Engineer: The target is a bacterial DUF7718 domain-containing protein: MGEKFWIQDFETGLDRLRVHFISDHGQIKAIFVIQYEAYIDGKWRPIIRFDEAHGFFHKDIMSPSGEKEKIAKSESDKGLALTQAIEDIKNQWRSYRQRYEDKYYGNK

The starting antibody Fv, with heavy (HC) and light (LC) chains each numbered sequentially, is: VH: QVELVQSGAEVKKPGESLKISCKGSGYTSPLDFIGWVRQAPGKGLEWMGEILPVISFIEYSPSFQGQVTISADKSISTAYLQWSSLKASDTAMYYCARSDISVIAYDYWGQGTLVTVSS VL: DIALTQPASVSGSPGQSITISCTGTSSDVRLYNQISWYQQHPGKAPKLMIYEASTRPSGVSNRFSGSKSGNTASLTISGLQAEDEADYYCSSYVNSEEIWVFGGGTKLTVL

Analyst: All structures and binding effects here are computed rather than measured.

Engineer: What does HC S102T, in CDR-H3, do?

Analyst: Predicted binding is about unchanged. Threonine keeps serine's hydrogen bond to the target's G26 backbone and its packing against Q27 and I28, but loses the bond to S23. The parent sequence, our best so far, keeps serine.

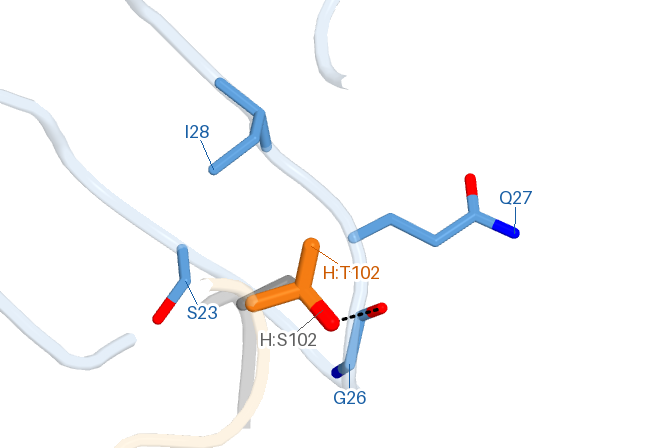
HC S102T is shown with target S23, G26, Q27 and I28, with the old side chain gray, the new one orange and target residues blue. The close-ups each come from a single predicted structure, whose polar contacts are dashed; the description keeps to bonds found in a majority of the models.

Engineer: And LC N95H, in CDR-L3?

Analyst: Expected binding is similar, so asparagine stays. Histidine still touches target F5 and hydrogen-bonds to the E3 backbone, though no longer to that of F5.

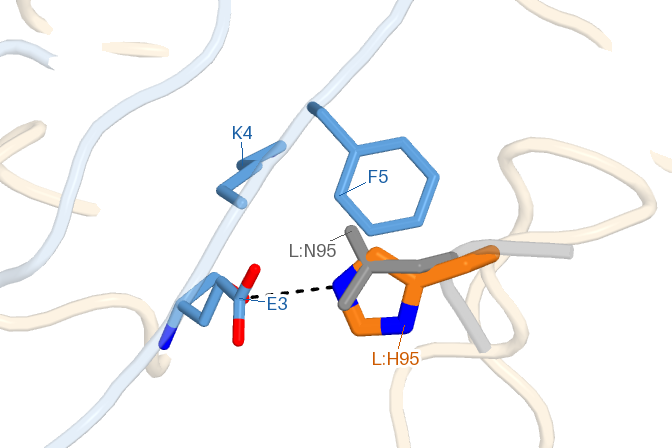
LC N95H appears beside target E3, K4 and F5.

Engineer: What about LC T55V, in CDR-L2?

Analyst: Predicted binding is improved, and valine joins the parent sequence. Both side chains rest against target H25, whose backbone gains a hydrogen bond from LC Y51. Replacing a hydroxyl with a methyl may suit this contact, although HC E50 loses its salt bridge to target K4.

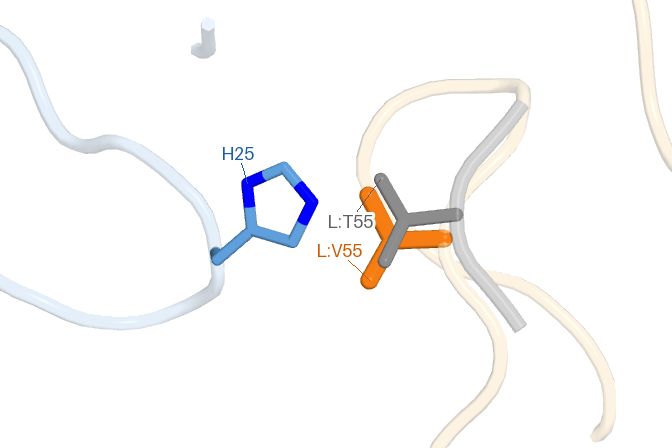
LC T55V is drawn with target H25.

Engineer: How does HC L31V, in CDR-H1, fare?

Analyst: It makes little predicted difference and is not kept. Leucine reaches L82, T83 and I86 on the target's helix, while valine reaches only T83, suggesting the extra reach adds little.

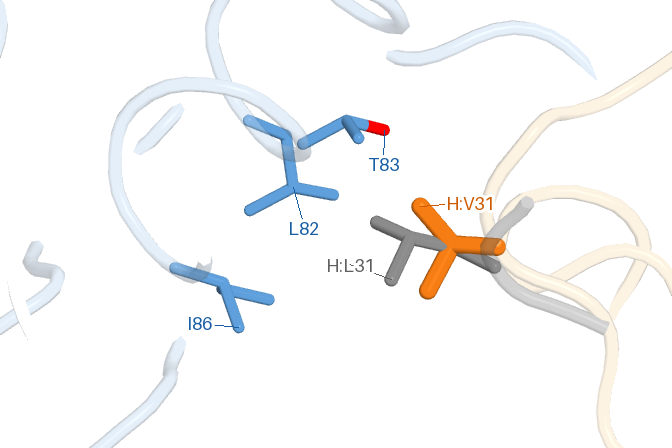
HC L31V is shown near target L82, T83 and I86.

Engineer: What does HC S102T do with LC V55 in place?

Analyst: Now it is predicted to diminish binding. Threonine retains the hydrogen bonds to target S23 and G26 but leaves Q27, and LC Y51 loses its bond to target H25. A change's effect can apparently depend on the surrounding sequence.

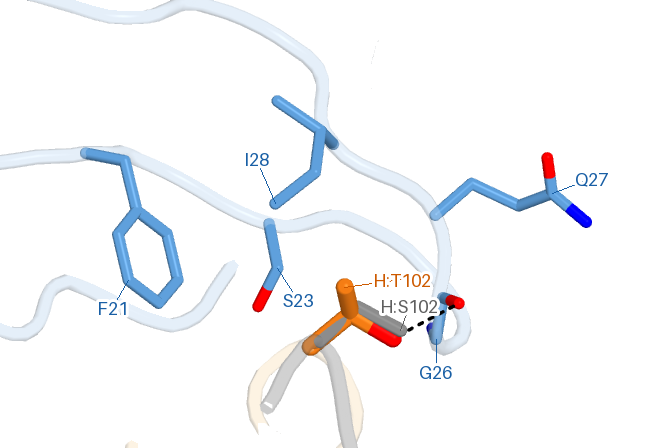
HC S102T appears with target F21, S23, G26, Q27 and I28.

Engineer: And HC L52T, in CDR-H2?

Analyst: Predicted binding is reduced. Leucine only grazes target W6, and threonine makes no lasting contact. The cost may be indirect, since HC L31 leaves target L82 and LC Y51 loses its bond to target H25.

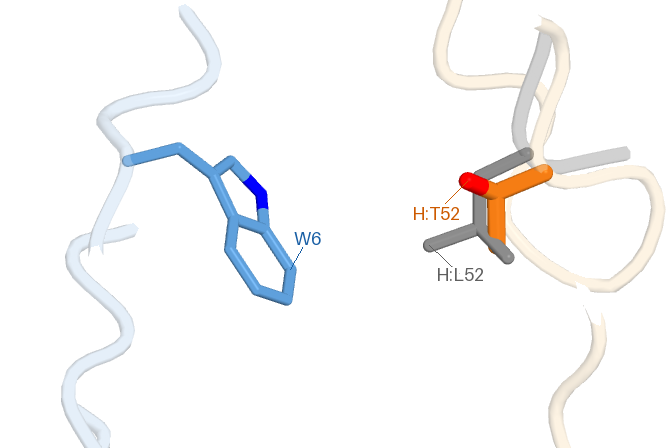
HC L52T is drawn with target W6.

Engineer: What happens with HC I104N, in CDR-H3?

Analyst: This is expected to be a much weaker binder. Isoleucine lies against target G2 and K4. Losing that nonpolar packing is a plausible cause, but the asparagine variant's modelled position is too uncertain to describe its contacts.

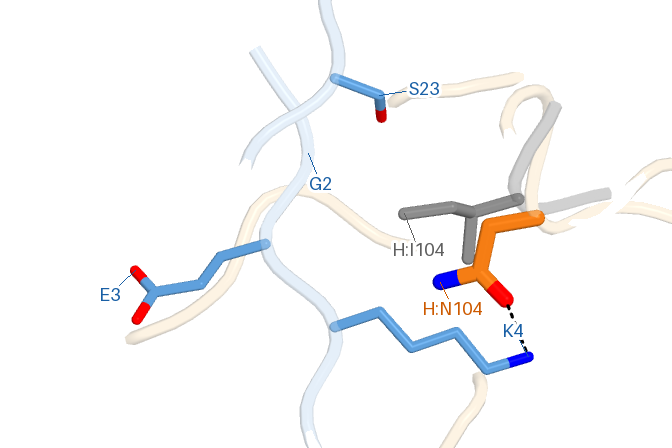
HC I104N is shown with target G2, E3, K4 and S23.

Engineer: How about HC F57I, in CDR-H2?

Analyst: It is predicted to diminish binding. Phenylalanine spans target W6 and Q8, whereas isoleucine meets only Q8. The broad ring probably fits against the tryptophan in a way the branched side chain cannot.

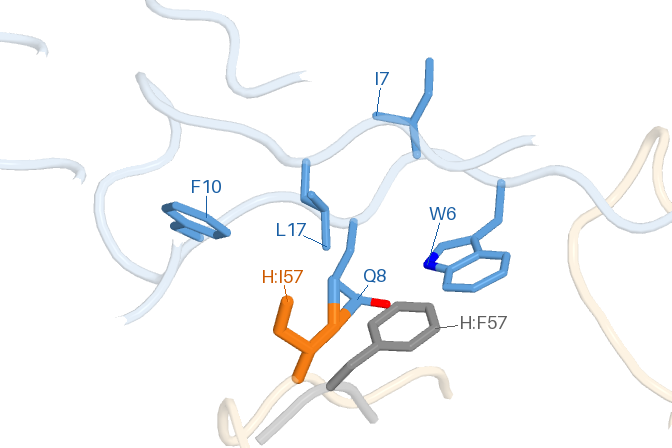
HC F57I appears near target W6, I7 and Q8.

Engineer: And HC V54F, in the same loop?

Analyst: That is predicted to boost binding, and it enters the parent sequence. Valine touches target E87, while phenylalanine also reaches I86, probably covering more of the helix's hydrophobic surface.

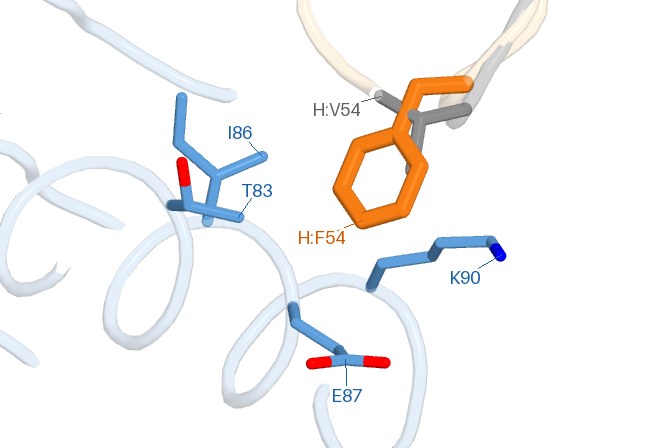
HC V54F is drawn with target T83, I86, E87 and K90.

Engineer: What does LC E98Q, in CDR-L3, do?

Analyst: Predicted binding is improved, so it is carried forward. Glutamine preserves the contact with target W6 and the hydrogen bond to the I7 backbone, and adds packing against I7. A neutral amide may sit more easily than a charge beside these hydrophobic residues.

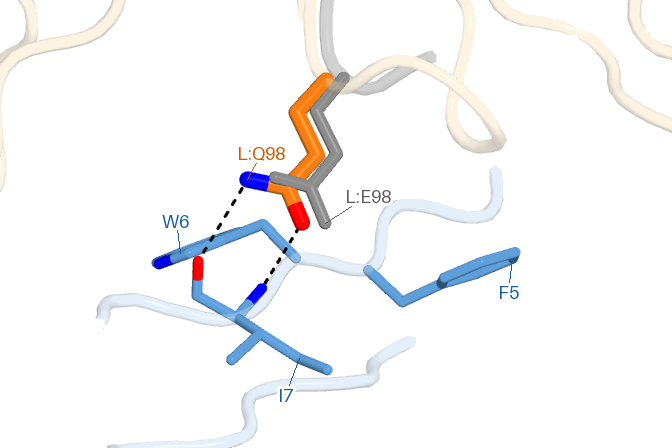
LC E98Q is shown beside target F5, W6 and I7.

Engineer: And LC E52D, in CDR-L2?

Analyst: Expected binding holds level, so glutamate stays. Aspartate escapes the like charge of target D24 but gives up hydrogen bonds to the H25 and G26 backbone, instead touching M1 and bonding to the G2 backbone. These effects may cancel.

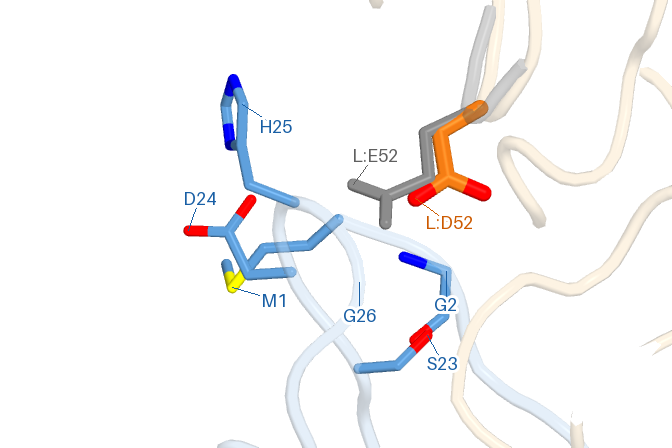
LC E52D appears with target M1, G2, D24, H25 and G26.

Engineer: How does HC V103N, in CDR-H3, fare?

Analyst: Predicted binding is sharply reduced. Valine merely brushes target G26, and asparagine has no stable contact, so direct contacts do not explain the size of the drop. Valine may support the loop's shape.

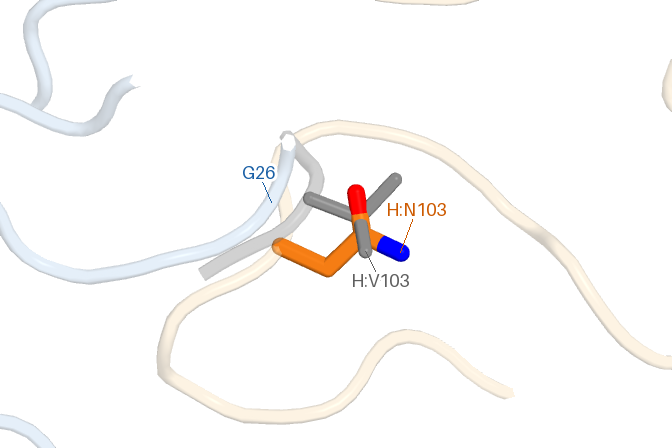
HC V103N is drawn with target G26.

Engineer: What about LC N95Y?

Analyst: A weaker binder is expected. Tyrosine keeps the hydrogen bond to the target's E3 backbone and loses the one to F5. Histidine loses it too without a clear penalty, so tyrosine's greater bulk may be the problem.

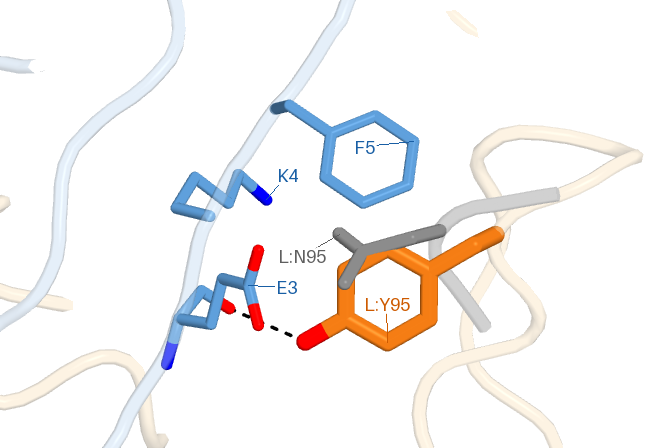
LC N95Y is shown near target E3, K4 and F5.

Engineer: What comes of a trial pairing HC F57P with LC Y32K, in CDR-L1?

Analyst: Together they are predicted to diminish binding. Proline loses target W6 and scarcely reaches Q8, while lysine gives up tyrosine's packing against target E3 and F5. The backbones of HC F54 and I55 also lose hydrogen bonds to target K90 and Q8, respectively. Proline may distort that loop, but the trial cannot separate the changes.

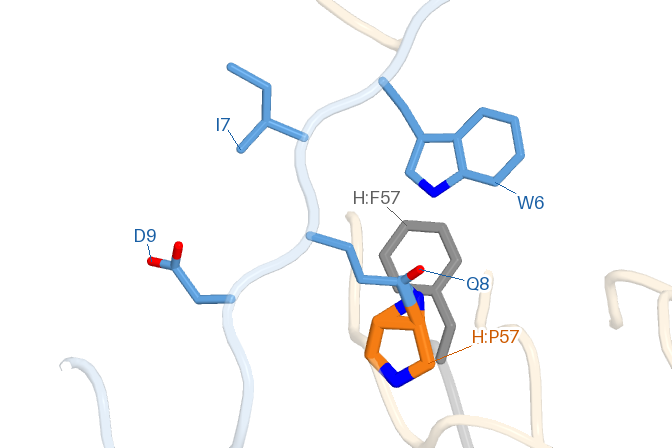
HC F57P appears beside target W6, I7, Q8 and D9.

Engineer: And LC Y93E, in CDR-L3?

Analyst: Predicted binding is reduced. Glutamate still lies against target K4 and adds a salt bridge to it, but LC Y32 leaves target E3 and F5, and HC I55 leaves target I86. The charge pair apparently does not repay the lost packing.

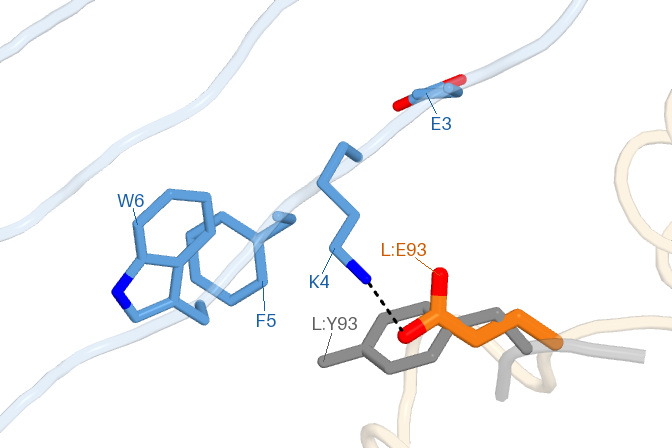
LC Y93E is drawn with target E3, K4, F5 and W6.

Engineer: What about HC S102Y together with LC Q34N, in CDR-L1?

Analyst: This is expected to be a stronger binder, and both changes join the parent sequence. Tyrosine gives up serine's hydrogen bonds and its contact with target Q27, keeps I28, and settles against G26 and G79. Asparagine preserves glutamine's bond to the target's E3 backbone. The ring's reach to the helix may help, but neither change is tested alone.

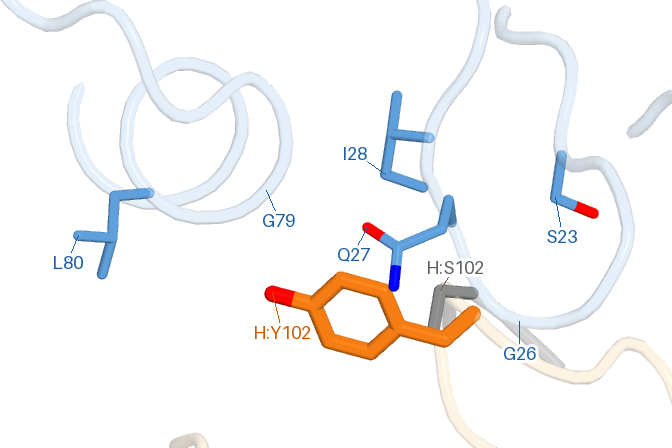
HC S102Y is shown with target S23, G26, Q27, I28, G79 and L80.

Engineer: And LC Y32T?

Analyst: Predicted binding is essentially unchanged, so tyrosine stays. Threonine holds target E3 but not F5. New contacts elsewhere, including a salt bridge from HC E50 to target K4, may compensate.

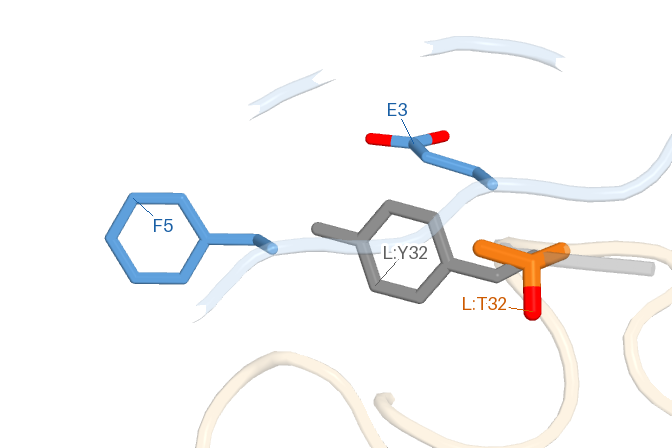
LC Y32T appears beside target E3 and F5.

Engineer: Which design is best overall?

Analyst: It carries HC V54F and S102Y with LC Q34N, T55V and E98Q. Its predicted binding is greatly improved over the start, and its interface is modelled with confidence. The sequence is: VH: QVELVQSGAEVKKPGESLKISCKGSGYTSPLDFIGWVRQAPGKGLEWMGEILPFISFIEYSPSFQGQVTISADKSISTAYLQWSSLKASDTAMYYCARSDIYVIAYDYWGQGTLVTVSS VL: DIALTQPASVSGSPGQSITISCTGTSSDVRLYNNISWYQQHPGKAPKLMIYEASVRPSGVSNRFSGSKSGNTASLTISGLQAEDEADYYCSSYVNSEQIWVFGGGTKLTVL

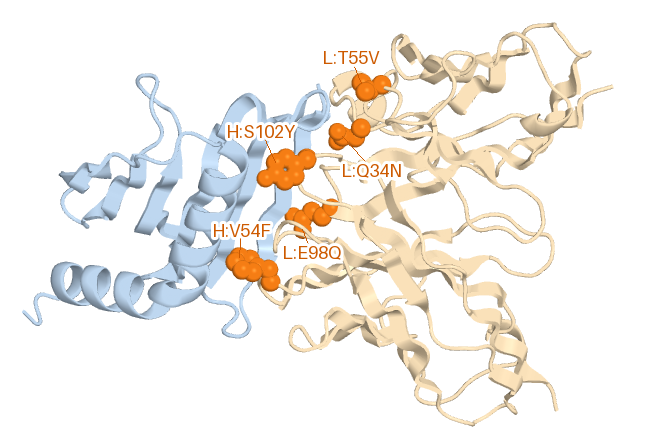
The whole final complex shows the target in pale blue and the binder in pale orange, with side chains that differ from the start as orange spheres.

Engineer: What does this target want from a binder?

Analyst: Along the target's G2 to Q8 strand, the predictions favor nonpolar or aromatic packing from HC I104, HC F57 and LC Y93, plus neutral amides at LC 34, 95 and 98 that hydrogen-bond to its backbone. They also favor phenylalanine at HC 54 against the target's helix and valine at LC 55 beside target H25. Tyrosine at HC 102, reaching target I28 and G79, is favored at least when paired with LC N34.

They disfavor polar replacements for HC L52, V103 and I104, even where the original hardly meets the target. They also argue against removing the ring at HC 57, placing tyrosine at LC 95, or trading LC Y93 for a salt bridge.